A leucine surrounded by acidic residues marks this site on an RNA-binding S4 domain-containing protein from Acetobacteraceae. The binder is a nanobody, and both chains are numbered sequentially rather than by an antibody scheme. All structures and effects on binding here are computed, and none has been tested experimentally.

Target: MNKPTSQQEGPDEAQLDQLPDQLPEQRLDVWFYNARLAKTRALTAKLAGSGKVRLNGRRLTKAHAKVRPGDVLTFPAPGNSREAKVLVWRVRACVERRGPAKLAQRLYAALPPNPS

Starting nanobody: QVQLQESGGGLVQAGGSLRLSCAASGRTFGISKVGWFRKAPGKEREFVAAIQLVYGDTYYADSVKGRFAFSRDNAKNTVYLQMNSLKPEDTAVYYCVARVAVRTPRGGVTAYDYWGQGTQVTVSS

Predicted structure:
């Protein structure tokens, strides 16, 4: 069976180029916004830079840290929860712009909290 | 590293239907597109169909439009190709391919294509 092709495509593989691409990585604050975690970029930037987000176990302090498909994010749920609720999301995809809720739901998978 | 396993092939009479499955395992995050290609004896491998997994867009070769359709299982890393109104000309080994966008070491973007082992579809007249 054929090996993965890094930068050159055979003629028949070029047909995949007919479909739209997605991003290999994205700033965390933008990704949070595209995933509809909050209504505004200002709110997602505040969370991303809050020091309360972990990326693959590492604490983040900057809103423009990058995420990639497969990364695991651990962060406090924004908004109205009176109990401290921690969300653990795996990044599935990065897209250029915020879309409808159905698309946003495809950008992540929720994992059980406290997987230690 | 992504591994793909096709299934659902077999022998069917003309006019019949089969549903192919392409199940992905390994580092499946970042798979953006899944395509199907087929290889018949004496012919070059040819494109059949593709789907973009986030946006949902599909693209079909003219020879299969209206007869083949994608679907997927929301709970699994699996896409399906429903093949209806099969013809002897559809006889081939069908391969799925998964495309992943990755960063190069120099900071650029490229794509890797991962191929399954193939599943035989035989349509008898």
């Amino acid at each position: 069976m054929n090996k993965p092709t890094s930068q050159q495509e055979g003629p028949d593989e070029a047909q995949l180029d007919q479909l739209p691409d997605q991003l290999p990585e994205q700033r965390l604050d933008v990704w949070f916004y595209n995933a509809r975690l909050a209504k505004t970029r200002a709110l997602t930037a505040k969370l991303a830079g809050s020091g309360k987000v972990r990326l693959n176990g590492r604490r983040l302090t900057k809103a423009h840290a990058k995420v990639r498909p497969g990364d695991v994010l651990t962060f406090p749920a924004p908004g109205n929860s009176r109990e401290a609720k921690v969300l653990v999301w795996r990044v599935r995809a990065c897209v250029e712009r915020r879309g409808p809720a159905k698309l946003a739901q495809r950008l992540y998978a929720a994992l059980p909290p406290n997987p230690s | 590293q992504v591994q793909l396993q096709e299934s659902g092939g077999g022998l069917v009479q003309a006019g019949g239907s089969l549903r192919l499955s392409c199940a992905a395992s390994g580092r499946t995050f970042g798979i953006s597109k899944v395509g199907w290609f087929r290889k018949a004896p004496g012919k070059e491998r040819e494109f059949v169909a593709a789907i973009q997994l986030v946006y949902g867009d599909t693209y079909y070769a003219d020879s299969v439009k209206g007869r083949f359709a994608f679907s997927r299982d929301n709970a699994k890393n699996t896409v399906y190709l429903q093949m209806n109104s099969l013809k002897p000309e559809d006889t081939a080994v069908y391969y799925c391919v998964a495309r992943v966008a990755v960063r190069t070491p120099r900071g650029g973007v490229t794509a890797y294509d991962y191929w399954g082992q193939g599943t035989q579809v035989t349509v008898s007249s």

Each step alters the incumbent, the best design so far.

## Step 1: Two aromatics

In the binder, CDR1's F29 rests on target P69, G70 and R90, while CDR2's Y59 hydrogen-bonds to target Q15 and touches Q18 and L19. Does F29W+Y59F make a better or a worse binder?

A better one, by prediction, and it becomes the incumbent. W29 covers the same patch with a larger ring, while F59 gives up the hydrogen bond. Broader packing may explain the gain, though neither change is tested alone.

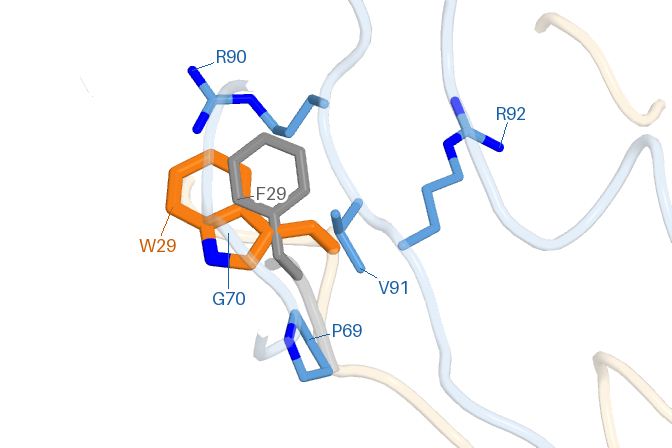
F29W beside target P69, G70 and R90, with the old side chain gray, the new one orange and target residues blue. The close-ups each come from a single predicted structure, whose polar contacts are dashed; the description keeps to bonds found in a majority of the models.

## Step 2: Positions 32 and 112

Binder S32 lies against target Q22, and CDR3's Y112 grazes target T5 and Q7. Is S32Y+Y112F good or bad for binding?

Bad, the model says. Y32 adds a hydrogen bond to target D21, but binder Q52 loses its bond to target Q22, and F112 finds no lasting partner. The bulkier residue at 32 may disturb its neighbors.

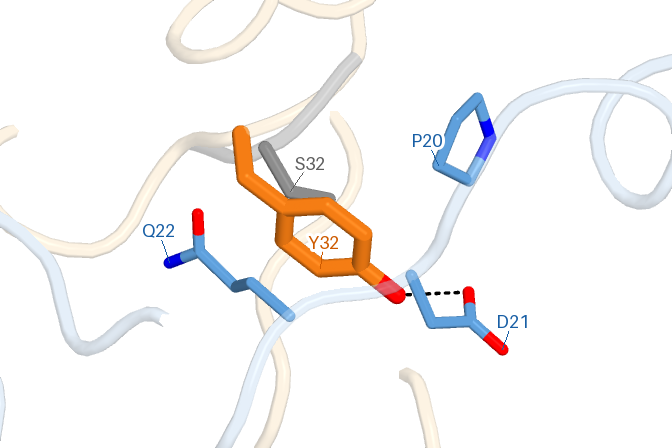
S32Y near target P20, D21 and Q22.

## Step 3: CDR2 and CDR3

Binder V54 touches target V95 and L103, with a backbone hydrogen bond to R106. Binder G56 brushes that arginine, while Y112 and Y114 skim the target's N-terminal tail. Does binding rise after V54I+G56E+Y112I+Y114R?

Yes, predicted binding rises, and all four changes carry forward. I54 keeps the backbone bond and fits against target A93, L103 and R106, while E56 forms a salt bridge with R106. I112 and R114 make little or no contact, so the CDR2 pair seems the likelier source.

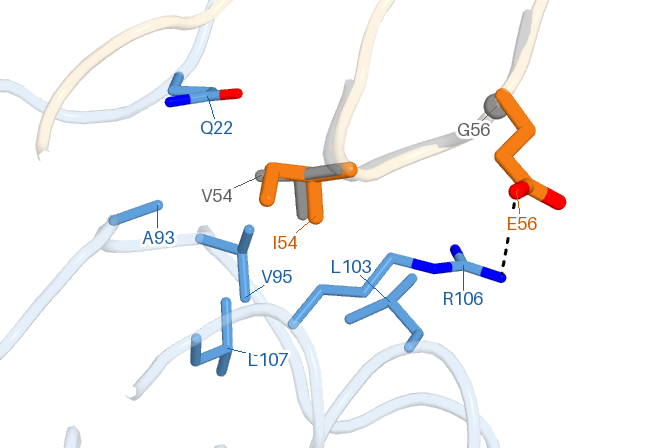
V54I+G56E among target A93, V95, L103 and R106.

## Step 4: All three loops

Binder W29 covers the target's P69 patch and I54 meets target L103. Binder Q52 hydrogen-bonds to target P20 and Q22, and R99 engages target E13, L16 and D17. Does W29K+Q52S+I54E+R99H make the nanobody stickier?

No, it is predicted to be far less sticky. No reliable bound structure emerges, so the new contacts are unknown. Putting charges at two packing positions while shortening two polar side chains plausibly removes too much.

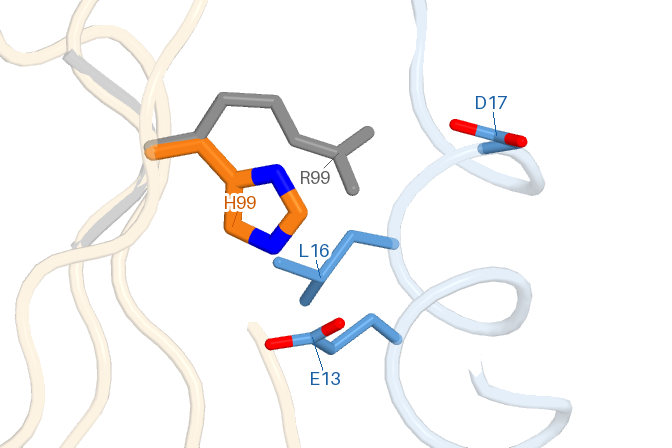
R99H near target E13, L16 and D17, with the variant laid onto the earlier pose.

## Step 5: Position 101

CDR3's A101 touches target P69. Is the A101Y variant at least as good as the incumbent?

Yes, it surpasses it in the model and takes its place. Y101 lies against target Q22 and P24 and hydrogen-bonds to the Q22 backbone. This lone change earns the credit, probably because tyrosine offers both a ring for the proline and a hydroxyl for the backbone.

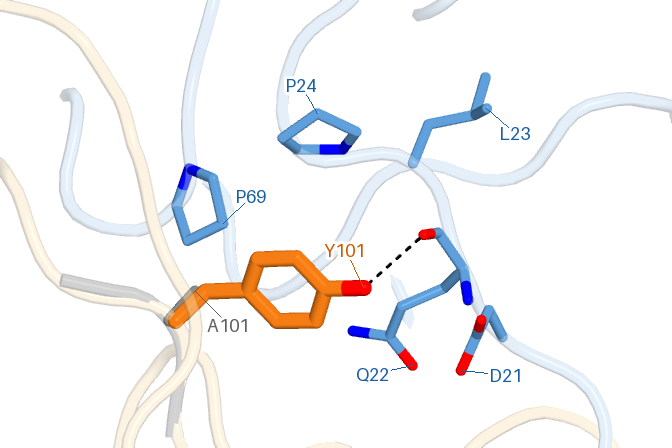
A101Y with target Q22, P24 and P69.

## Step 6: Position 56

Binder E56 pairs with target R106. Does going back to glycine, E56G, make a better or a worse binder?

Neither; predicted binding stays comparable, and the incumbent keeps E56. G56 hardly reaches the arginine, while binder T28 gains a backbone hydrogen bond to target R92. The salt bridge seems to add little, which points toward V54I in step 3 without proving it.

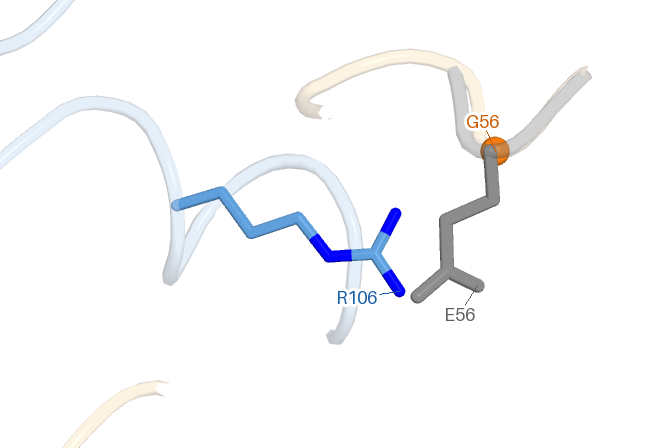
E56G beside target R106.

## Step 7: Position 35

G35, at the end of CDR1, only just reaches target L16. Is G35V good or bad for binding?

Very bad, by prediction. V35 does press on the leucine, but binder Q52 loses its hold on target L19 and the P20 backbone, and binder Y55 leaves P20. Glycine probably provides room that the target needs to settle against CDR2.

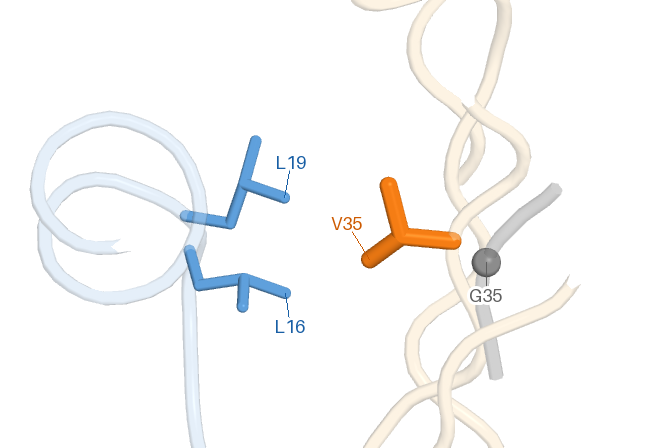
G35V next to target L16 and L19.

## Step 8: Positions 29 and 54

Binder W29 rests on target P69, G70 and R90, and I54 on target A93, L103 and R106. Does binding rise when W29F+I54V restores the starting residues?

No, computed binding falls sharply. F29 has no stable contact, and binder G30 loses its backbone bond to target R92. V54 still bonds to target R106 but now leans on Q22 and V95. At least one of the larger side chains appears important for seating the binder.

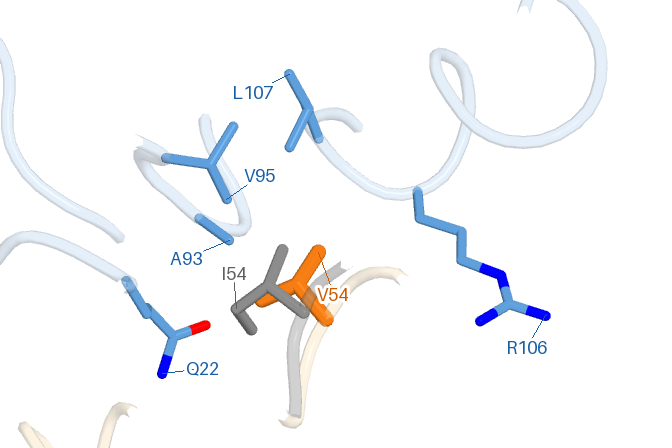
I54V near target Q22, A93, V95 and R106, with the old binder laid onto the new pose.

## Step 9: The CDR2 tip

Binder Y55 nestles among target P20, V95 and L103, and E56 pairs with target R106. Does Y55R+E56P make the nanobody stickier?

No, far less sticky in the model. R55 retains only L103 of those partners and comes near the like charge of target R97, while P56 loses the salt bridge. Since glycine is tolerated at 56, likelier causes are the missing ring, charge repulsion or proline's constraint on the loop.

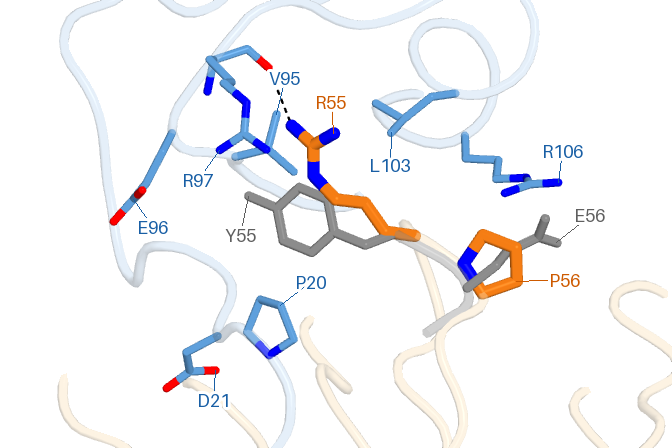
Y55R+E56P among target P20, V95, R97, L103 and R106.

## Step 10: Charged residues and a ring

Binder K33 and R99 hydrogen-bond to the target backbone around L16 and pair with target D21 and D17, respectively. Binder Y55 and E56 meet target L103 and R106. Does K33W+Y55H+E56P+R99L at least match the incumbent?

No, it is predicted to fall far short, and the model cannot place it with confidence. Hydrophobic replacements at 33 and 99 cannot pair with the aspartates, a plausible cause, although the CDR2 changes may share the blame.

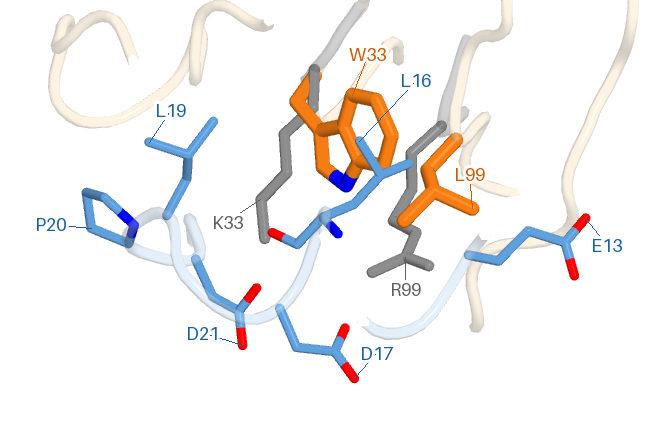
K33W+R99L near target L16, D17 and D21, with the variant laid onto the earlier pose.

## Step 11: Position 107

CDR3's G107 skims target R68. Does G107D give a better or a worse binder?

Neither; the two are computed to be comparable, and G107 stays. D107 also just grazes the arginine and forms no salt bridge. An opposite charge nearby apparently offers little unless the groups actually meet.

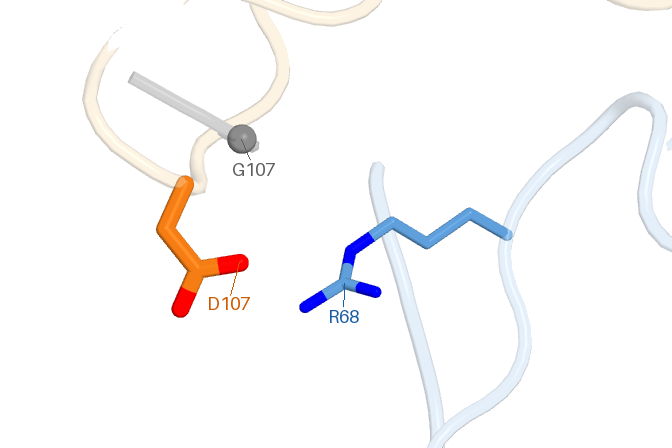
G107D beside target R68.

## Step 12: Four light contacts

Binder I31, L53, V97 and G107 lightly brush target Q22, R106, L16 and R68, respectively. Is I31S+L53W+V97L+G107E good or bad for binding?

Very bad, according to the prediction. No dependable pose results, so contacts cannot explain the drop. Extra bulk at 53 or 97 might crowd the interface, or losing I31 might loosen CDR1.

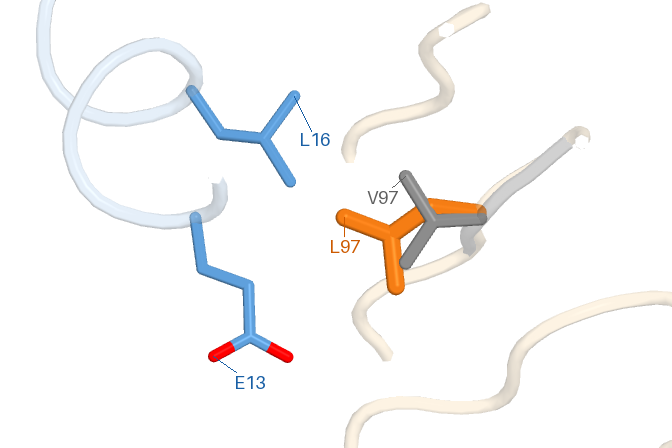
V97L near target E13 and L16, with the variant laid onto the earlier pose.

## Step 13: A glycine, an arginine and two branched residues

Binder G30 bonds backbone to backbone with target R92, and I51 grazes target L19. In CDR3, R103 touches target R68 and pairs with D71, while V109 rests on target P24 and R68. Does binding rise after G30V+I51V+R103E+V109I?

No, predicted binding falls steeply. V30 loses the backbone bond, E103 has no steady partner, and V51 and I109 make only glancing contact. Losing glycine's flexibility or reversing the charge facing target D71 could each be responsible.

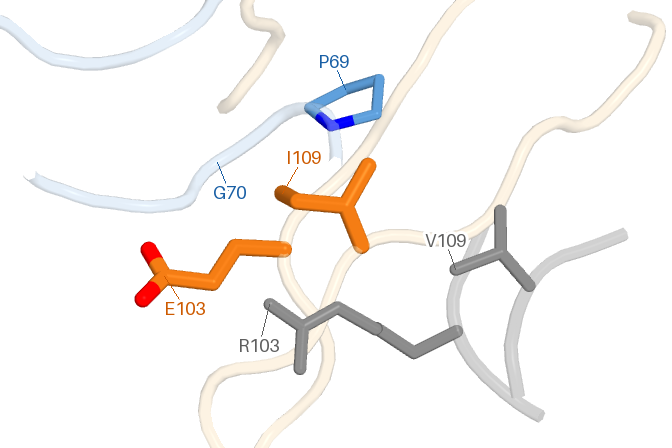
R103E+V109I near target P69 and G70, with the old binder laid onto the new pose.

## Step 14: Positions 33 and 59

Binder K33 bonds to the backbone of target L16 and L19 and pairs with D21, while binder F59 lies on target Q18 and L19. Does K33R+F59G make the nanobody stickier?

No, it is expected to be less sticky. R33 keeps the salt bridge but moves a backbone bond from target L19 to P20, and G59 scarcely reaches L19. The cost may come from the lost ring, arginine's different geometry, or both.

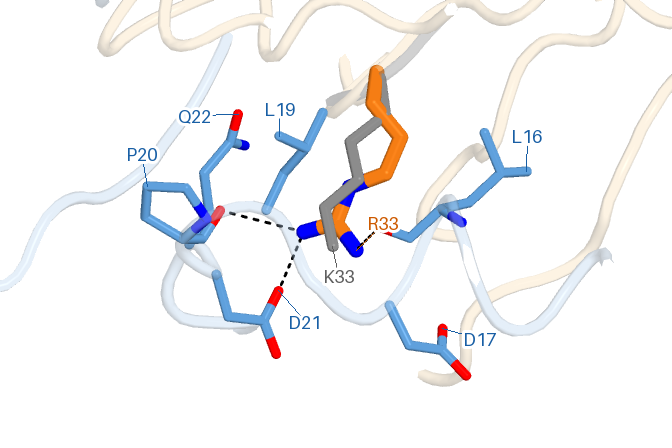
K33R among target L16, L19, P20 and D21.

## Step 15: Positions 35 and 99

Binder G35 brushes target L16. Binder R99 lies on that leucine, bonds to the target E13 backbone and pairs with D17. Is G35D+R99Y at least as good as the incumbent?

No, it falls far short in the model. Y99 keeps only the leucine contact, D35 finds no stable partner, and the pose shifts, with binder K33 losing its backbone bonds. Adding an acid and removing a base probably suits this acidic helix poorly, and any side chain at 35 may intrude.

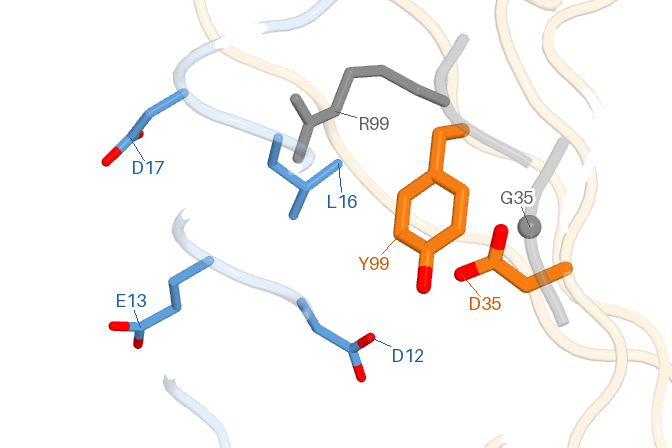
G35D+R99Y near target D12, E13, L16 and D17.

## What does this target want?

The best design is the one from step 5, carrying F29W+V54I+G56E+Y59F+A101Y+Y112I+Y114R. It is predicted to bind far better than the start, with a confidently modeled interface.

Its sequence: QVQLQESGGGLVQAGGSLRLSCAASGRTWGISKVGWFRKAPGKEREFVAAIQLIYEDTFYADSVKGRFAFSRDNAKNTVYLQMNSLKPEDTAVYYCVARVYVRTPRGGVTAIDRWGQGTQVTVSS

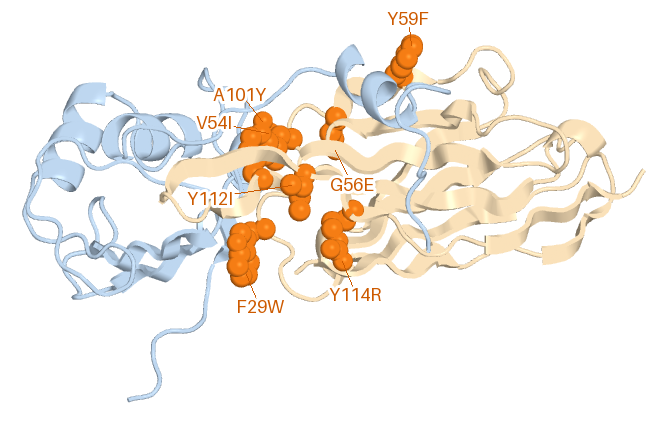
The final complex, with the target pale blue, the binder pale orange and side chains that differ from the start as orange spheres.

Along the target's acidic stretch from D12 to D21, the predictions favor binder K33 and R99, which combine salt bridges with bonds to the backbone. Binder Q52 adds polar contacts, and G35 leaves room beside target L16.

They also favor large packing residues in the binder: tryptophan at 29 for the target's P69 patch, isoleucine at 54 and tyrosine at 55 around target L103, a ring at 59 by target Q18, and tyrosine at 101 on target Q22 and P24. Of all these preferences, only G35 and Y101 rest on single changes. Acids at binder 56 and 107 appear optional.

The predictions argue against adding bulk at binder 35 and, less certainly, against replacing G30, putting charges at 29, 54 or 55, or removing the positive charges at 33, 99 and 103.